The target is a STAS/SEC14 domain-containing protein from Sphingomonas.

Target sequence: MHKLINHNQERIIEVQLTGLCSMEEFRIFTDELRAAIASFPPGDQQPATLYDFTDATIQTQEVVAAMKALAEHPAMIHRRVAMYTEGVLARRQALRISENRENMRVFKSRVEAIEWLKTV

Starting nanobody, numbered sequentially along the chain: QVQLQESGGGLVQAGGSLRLSCAASGSTSGISVMGWYRQAPGKQRELVAHSTRAGSTLYADSVKGRFTISRDNAKNTVYLQMNSLKPEDTAVYYCNAIEFRGLFDYIRYWGQGTQVTVSS

Folding the sequences together gives this model.
Amino acid sequence: MHKLINHNQERIIEVQLTGLCSMEEFRIFTDELRAAIASFPPGDQQPATLYDFTDATIQTQEVVAAMKALAEHPAMIHRRVAMYTEGVLARRQALRISENRENMRVFKSRVEAIEWLKTV
Amino acid sequence: QVQLQESGGGLVQAGGSLRLSCAASGSTSGISVMGWYRQAPGKQRELVAHSTRAGSTLYADSVKGRFTISRDNAKNTVYLQMNSLKPEDTAVYYCNAIEFRGLFDYIRYWGQGTQVTVSS
């Protein structure tokens, strides 16, 4: 299950993932994410994304690969993305998703993730 | 190629309600997202709410619980029910449509806008 929240002033799209994501849910999420990105005025910078994985379970290999491919898409590679989770196994999946991305980082807390998104 | 026509704006007292409508005409089969933006004097245009063709909705935090977006895909029309209006909701409201041409490539269409004025 997923939920998106737009933070218009901060130009941040917050994504909350709960439980196990199916490939069908991932496709719906992708459609919602591209709509949320497009909701910001065209201009100097794309919005950042904050992933809350606190209540997410360990994802399947197929979903992790799909999330990795999304993160590496040419339209996405310049966006700043922060992910946070407290779980060791969830952190390992987040690190694999982000391994080829310079502007994408994994944190243990929401506060650290937001602080990093606010820096240049 | 796509034209958007807003209606339903006007002057209303605080606590009142308005319903905005926006009809799309022209080559409308490719429209993925329809929604509403607003622009107050001296501020940037911001998302109020949008709806995807599949029925997913996104709201700005400032209007959540007070505004409701709905969409009639057969008529290519989107509606915004605005309840419990506040003076800070005063703005020009713009209809917006998005046609995705690729995964993240899109064309954006704007209406001419309709004024909403909320008196105290």
């Amino acid at each position: 299950m997923h939920k998106l929240i737009n933070h218009n002033q901060e130009r941040i799209i917050e994504v909350q993932l709960t439980g196990l994501c199916s490939m069908e849910e991932f496709r719906i999420f992708t459609d919602e994410l591209r709509a949320a990105i497009a909701s910001f005025p065209p201009g100097d910078q794309q919005p950042a994304t904050l992933y809350d994985f606190t209540d997410a379970t360990i994802q399947t290999q197929e979903v992790v690969a799909a999330m990795k491919a999304l993160a590496e898409h040419p339209a996405m590679i310049h966006r700043r993305v922060a992910m946070y989770t407290e779980g060791v196994l969830a952190r390992r999946q987040a690190l694999r998703i982000s391994e080829n991305r310079e502007n994408m980082r994994v944190f243990k807390s929401r506060v650290e993730a937001i602080e990093w998104l606010k820096t240049v | 190629q796509v034209q958007l026509q807003e209606s339903g704006g006007g002057l209303v007292q605080a606590g009142g309600s308005l319903r905005l409508s926006c009809a799309a005409s022209g080559s409308t089969s490719g429209i993925s997202v329809m929604g509403w933006y607003r622009q107050a004097p001296g501020k940037q245009r911001e998302l109020v709410a949008h709806s995807t063709r599949a029925g997913s909705t996104l709201y700005a935090d400032s209007v959540k619980g007070r505004f409701t977006i709905s969409r009639d895909n057969a008529k290519n029309t989107v509606y915004l029910q605005m309840n419990s209006l506040k003076p800070e909701d005063t703005a020009v409201y713009y209809c917006n449509a998005i046609e995705f041409r690729g995964l993240f490539d899109y064309i954006r269409y704007w209406g001419q806008g309709t004024q909403v004025t909320v008196s105290s």

Every structure and every effect on binding described here comes from computation rather than experiment.

What happens with valine in place of the binder's Ile107 and lysine in place of its Arg108? Both lie in CDR3, where Ile107 has no lasting target contact and Arg108 hydrogen-bonds to the backbone of target Ala38 and Phe40.

Result: The design is predicted to bind better and becomes the running best. Lys108 keeps only the Ala38 bond, and Val107 makes no lasting contact. These contacts do not explain the gain, and neither replacement can be credited alone.

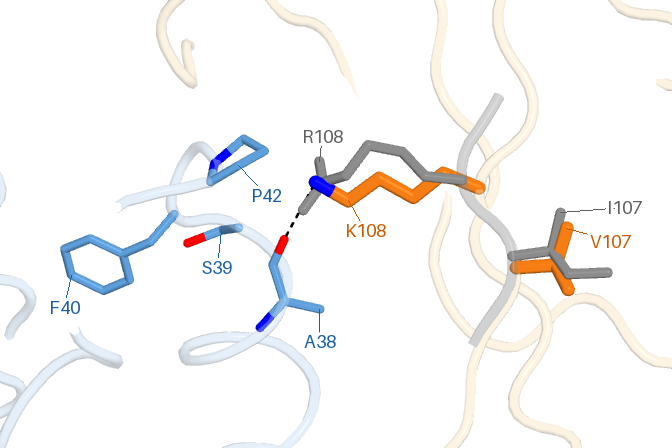
Lysine in place of Arg108 and valine in place of Ile107, with old side chains gray, new ones orange, and target Ala38, Ser39, Phe40 and Pro42 blue. Here and below, any dashes link polar atoms that lie close in one sampled model; a bond that most other predictions lack is treated as absent in the text.

How does the binder fare with lysine in place of Thr52 and phenylalanine in place of Tyr106? Thr52, in CDR2, grazes target Asp31 and Ala35, while Tyr106, in CDR3, rests on target Ala38.

Result: It ranks lower, and both replacements are dropped. Lys52 lies against target Asp31 and Glu32, Phe106 still meets Ala38, and binder His50 moves from target Ala35 to Ser39. Placing lysine beside acids without forming a salt bridge may not repay its loss of water, though the missing tyrosine hydroxyl could also matter.

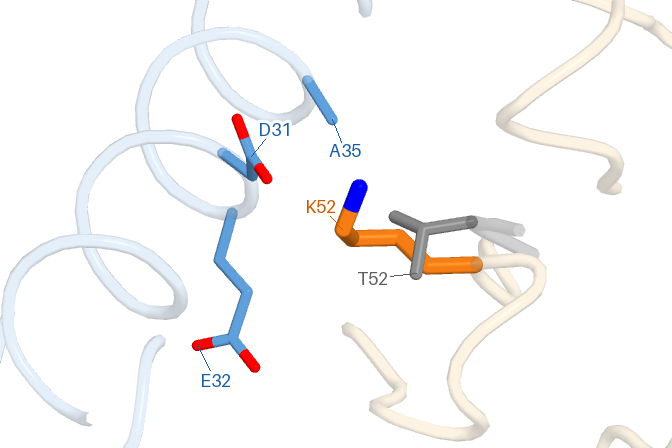
Lysine in place of Thr52, with target Asp31, Glu32 and Ala35.

In CDR3, the backbone of Gly102 hydrogen-bonds to target Arg34. What does proline in place of Gly102 do?

Result: Predicted affinity decreases, so glycine stays. Binder positions 102 and 103 both lose their backbone bonds to Arg34, while binder Arg101 gains one. Proline's rigid ring probably forces the loop into a less suitable shape.

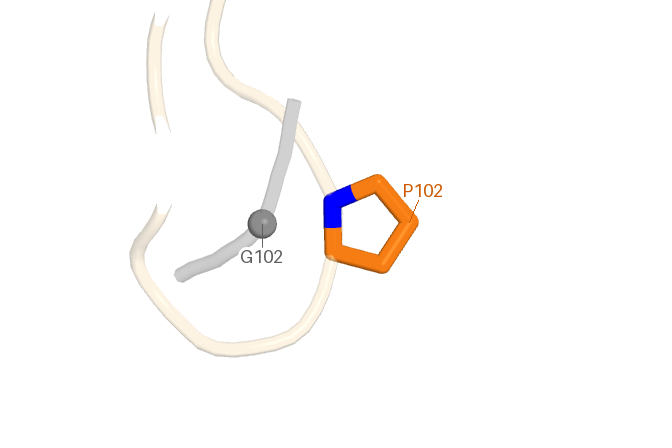
Proline in place of Gly102, with no target residue near enough to be drawn.

What follows from valine in place of Ser56 and arginine in place of Lys108? Ser56, in CDR2, touches and hydrogen-bonds to target Glu32, and binder Lys108 bonds to the backbone of target Ala38.

Result: The predicted effect is strongly negative, and the running best stands. Arg108 keeps the Ala38 bond, but Val56 touches Glu32 without bonding to it. Depriving a carboxylate of its hydroxyl partner is a plausible cost, although this step does not separate the two replacements.

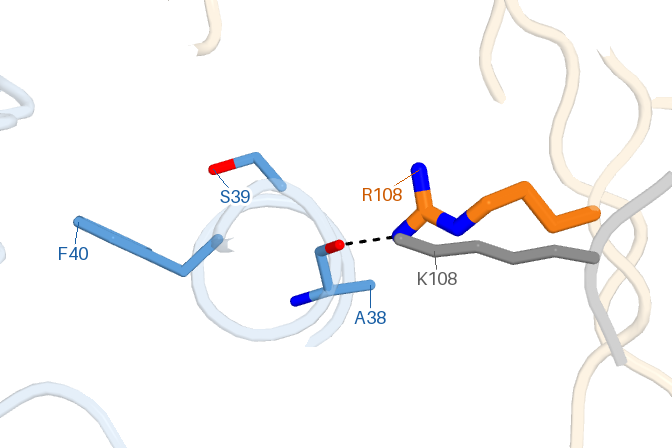
Arginine in place of Lys108, with target Ala38, Ser39 and Phe40.

The binder's Ser32, in CDR1, only brushes target Arg34. How does leucine in place of Ser32 compare?

Result: It ranks higher and is carried forward. Leu32 lies against target Asp31 and Arg34, and binder Leu103 gains contact with target Arg34 and His73. The added packing seems to outweigh the contacts that framework Leu47 and Leu58 lose with target Ser39 and Ala36.

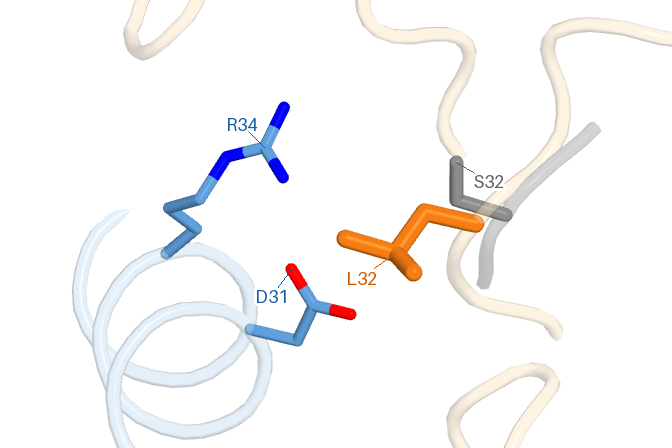
Leucine in place of Ser32, with target Asp31 and Arg34.

What about histidine in place of Leu32, the binder residue now lying against target Asp31 and Arg34?

Result: This version is predicted to bind worse, so leucine remains. His32 only skims Arg34, and binder Leu103 loses target His73, although framework contacts return. The flat, polar ring probably fits this stretch of helix less closely than leucine does.

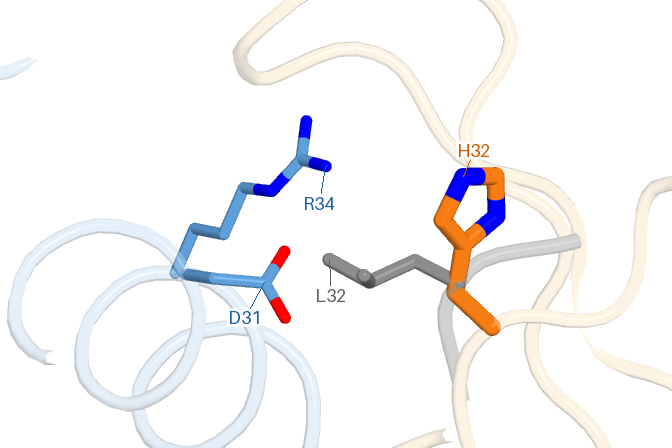
Histidine in place of Leu32, with target Asp31 and Arg34.

Phe104, in CDR3, contacts target Arg34, Ile37, Leu70, His73, Ala75 and Met76. What is the effect of leucine in place of Phe104?

Result: Predicted affinity increases, giving a new running best. Leu104 retains Arg34, Ile37, Ala75 and Met76, while its neighbor Leu103 now also reaches target Leu70, Ala75 and Met76. Removing the bulky ring apparently lets two leucines share this largely hydrophobic patch.

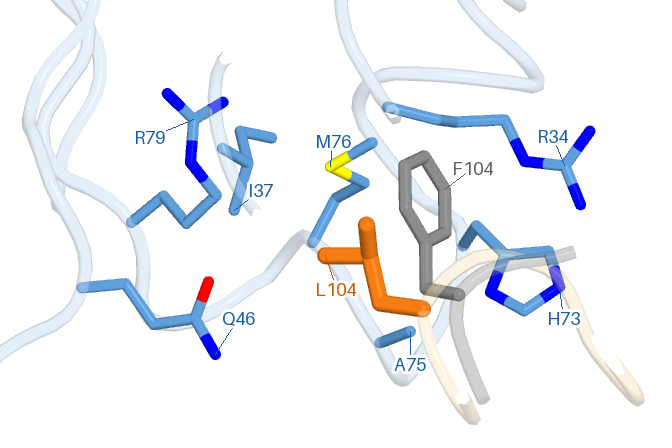
Leucine in place of Phe104, with target residues including Arg34, Ile37, His73, Ala75 and Met76.

What comes of aspartate in place of Phe100 together with methionine in place of Tyr106? These CDR3 rings rest on target Arg34 and Ala38, respectively.

Result: The design ranks far lower and is set aside. The binder shifts on the target, with Asp100 forming a salt bridge to Arg34 but also sitting near target Asp31, and Met106 touching Arg34. Binder Ile98 loses Ala38, and binder Gly102 loses its bond to Arg34. Charge repulsion and lost aromatic packing may both contribute.

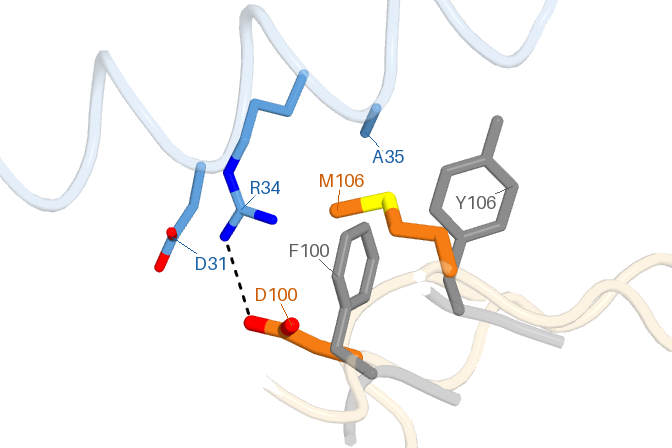
Aspartate in place of Phe100 and methionine in place of Tyr106, with the old binder laid onto the new pose beside target Asp31, Arg34 and Ala35.

Thr57, in CDR2, has no persistent contact with the target. What does lysine in place of Thr57 do?

Result: Predicted binding is essentially unchanged, and threonine is kept. Lys57 does not engage the target either, which probably explains why its charge matters so little.

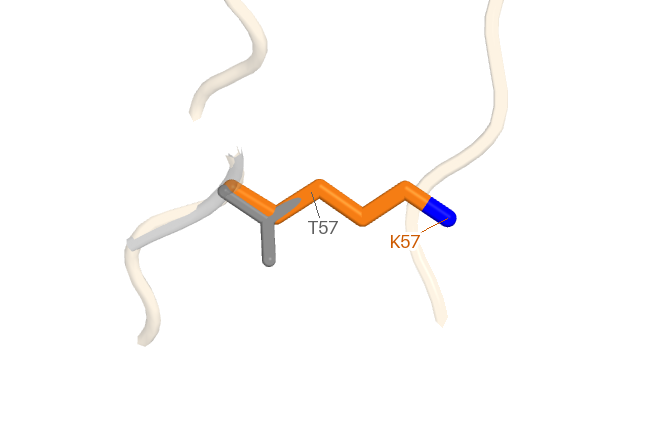
Lysine in place of Thr57, with no target residue near enough to be drawn.

How does the binder respond to asparagine in place of Leu103 and valine in place of Leu104? Between them, the leucines cover target Arg34, Ile37, Leu70, His73, Ala75 and Met76.

Result: It is predicted to bind much worse, and both leucines stay. Asn103 keeps a backbone bond to Arg34 and adds a hydrogen bond to His73, while Val104 touches only Ala75. The new bond seems a poor trade for so much nonpolar contact.

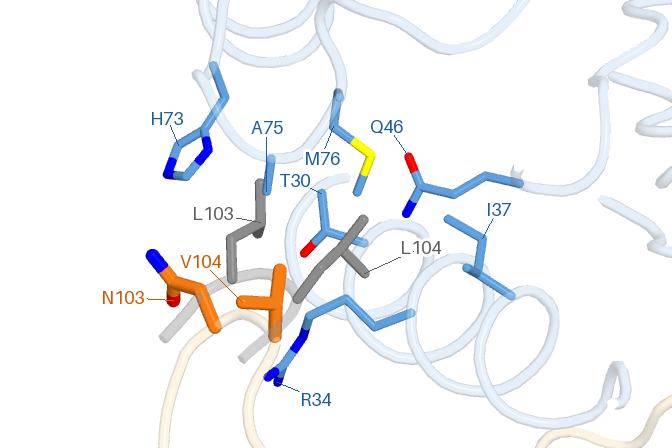
Asparagine in place of Leu103 and valine in place of Leu104, with target residues including Arg34, Ile37, His73, Ala75 and Met76.

Binder Leu103 bonds through its backbone to target Arg34 and nestles against Arg34, Leu70, His73, Ala75 and Met76. What happens with glutamine in place of Leu103?

Result: The predicted effect is negative, and the replacement is dropped. Gln103 keeps the backbone bond and still reaches His73, Ala75 and Met76, but no longer lies against Arg34 or Leu70. A polar amide likely suits this patch less well than a branched hydrocarbon.

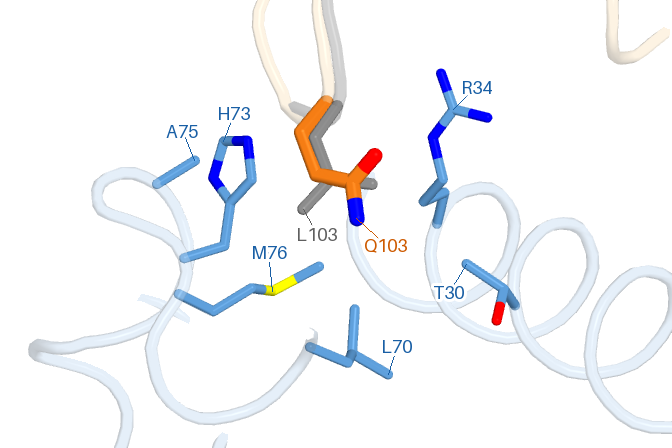
Glutamine in place of Leu103, with target Thr30, Arg34, Leu70, His73, Ala75 and Met76.

What is the effect of glycine in place of Val33, a CDR1 residue that sits against target Ala35?

Result: Predicted affinity decreases sharply, so valine is retained. Gly33 has no lasting contact with the target. Removing the side chain probably leaves a gap over the small alanine and may also loosen CDR1.

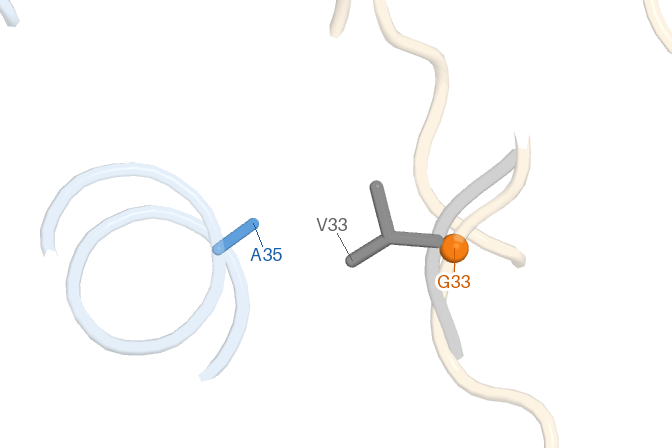
Glycine in place of Val33, with target Ala35.

Binder Leu32 leans on target Asp31 and Arg34. How does glycine in place of Leu32 fare?

Result: It ranks lower and is not kept. Gly32 makes no stable contact, and binder Leu103 loses both its bond to Arg34 and its packing there. This suggests that Leu32 also helps hold the arginine where CDR3 can meet it.

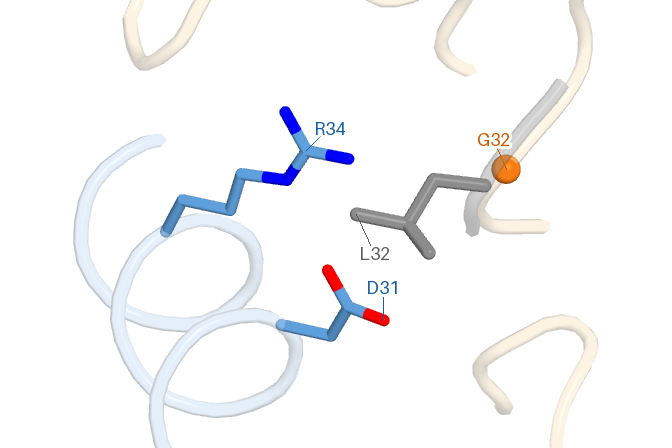
Glycine in place of Leu32, with target Asp31 and Arg34.

What follows from aspartate in place of Tyr106, the binder residue resting on target Ala38?

Result: The design is predicted to bind far worse, leaving the running best unchanged. Asp106 does not engage the target, and binder Ile98 also loses Ala38. A short, charged side chain is probably a poor cover for alanine's methyl group.

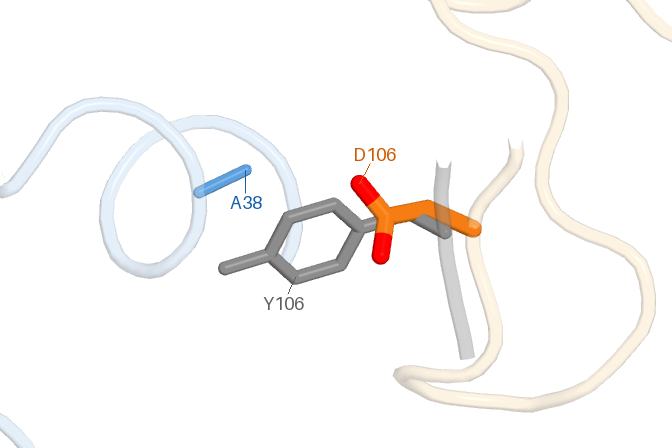
Aspartate in place of Tyr106, with target Ala38.

Binder Leu104 touches target Arg34, Ile37, Ala75 and Met76. What does glutamine in place of Leu104 bring?

Result: Predicted affinity decreases, and leucine stays. Gln104 touches the same residues and adds a hydrogen bond to the Arg34 backbone, while binder Ile98 loses target Ala38. Burying an amide among nonpolar groups may cost more than the bond returns.

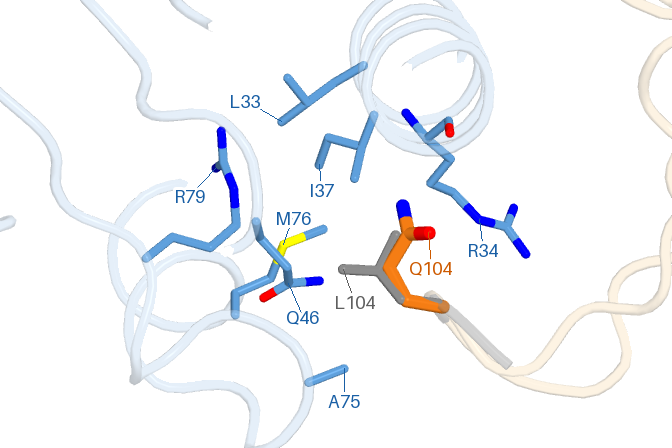
Glutamine in place of Leu104, with target residues including Arg34, Ile37, Ala75 and Met76.

How does the binder do with serine in place of Leu32 and tyrosine in place of Phe100? Both existing residues contact target Arg34, and Leu32 also meets target Asp31.

Result: The pair ranks lower and is discarded. Tyr100 stays on Arg34 and hydrogen-bonds to the backbone of target Arg34 and Ala35, but Ser32 has no lasting contact and binder Ile98 loses target Ala38. Given the earlier steps at position 32, losing leucine is a likely cost, and tyrosine's own effect remains unknown.

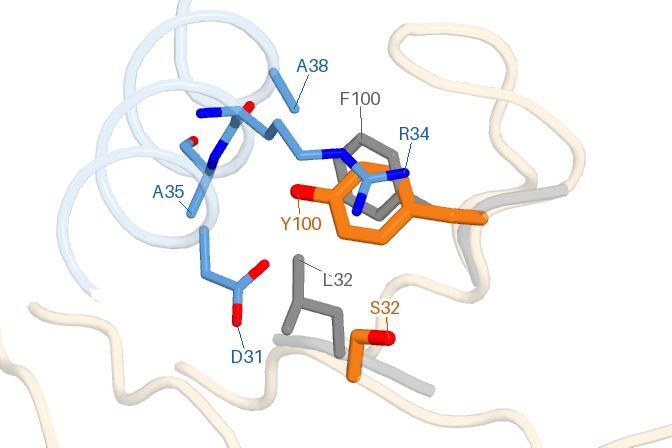
Tyrosine in place of Phe100 and serine in place of Leu32, with target Asp31, Arg34, Ala35 and Ala38.

What about aspartate in place of the binder's Leu103, which spans target Arg34, Leu70, His73, Ala75 and Met76?

Result: The predicted effect is large and negative, so leucine remains. Asp103 keeps the backbone bond to Arg34 and hydrogen-bonds to His73, but its packing shrinks to His73 alone. As with the other polar replacements here, lost hydrophobic contact is the likely cause, perhaps compounded by partly burying a charge.

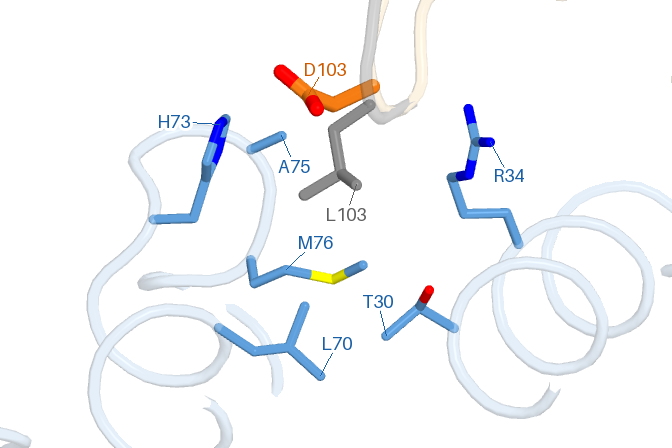
Aspartate in place of Leu103, with target Thr30, Arg34, Leu70, His73, Ala75 and Met76.

Binder Tyr106 lies against target Ala38. What happens with leucine in place of Tyr106?

Result: This design is predicted to bind worse, and tyrosine is kept. Leu106 still touches Ala38, but binder Ile98 no longer does. The penalty is smaller than with aspartate, suggesting that nonpolar contact helps and that tyrosine additionally supports the packing around it.

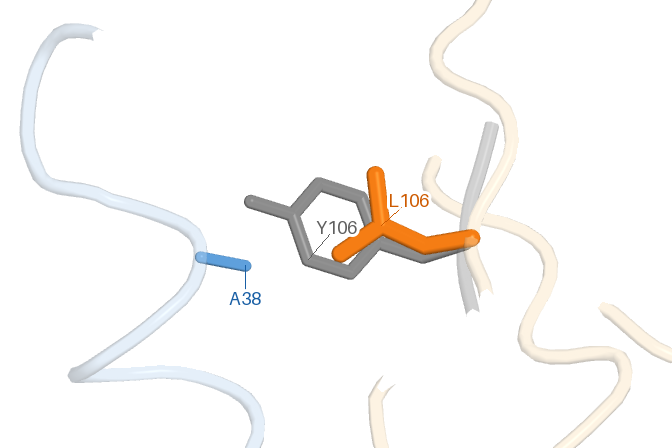
Leucine in place of Tyr106, with target Ala38.

The best design overall carries leucine in place of Ser32, leucine in place of Phe104, valine in place of Ile107 and lysine in place of Arg108. It is predicted to bind far better than the starting nanobody, and its interface is modelled with confidence.

Final sequence: QVQLQESGGGLVQAGGSLRLSCAASGSTSGILVMGWYRQAPGKQRELVAHSTRAGSTLYADSVKGRFTISRDNAKNTVYLQMNSLKPEDTAVYYCNAIEFRGLLDYVKYWGQGTQVTVSS

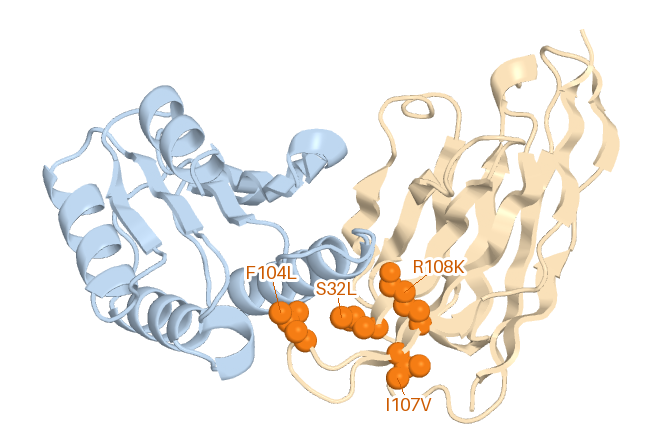
The whole final complex, with the target pale blue, the binder pale orange and the side chains that differ from the start as orange spheres.

The predictions favor a binder that packs closely along the target helix from Asp31 to Ala38 and covers the adjoining patch of Ile37, Leu70, His73, Ala75 and Met76. Of the residues tried, leucines at binder positions 103 and 104 suit that patch best. Target Arg34 is central, surrounded by binder Leu32, Phe100 and both CDR3 leucines, and bonded to the backbone of Gly102 and Leu103. The target's small alanines appear to need nonpolar cover, from binder Val33 over Ala35 and from binder Tyr106 and Ile98 over Ala38. The favored design also keeps hydrogen bonds from binder Ser56 to target Glu32 and from binder Lys108 to the target's Ala38 backbone, though neither position is tested alone.

The predictions disfavor polar or charged side chains at binder position 103, glutamine at 104, aspartate or leucine at 106, proline at 102, glycine at 33, and serine, histidine or glycine at 32. On this surface, a new hydrogen bond or salt bridge is not expected to make up for lost hydrophobic packing.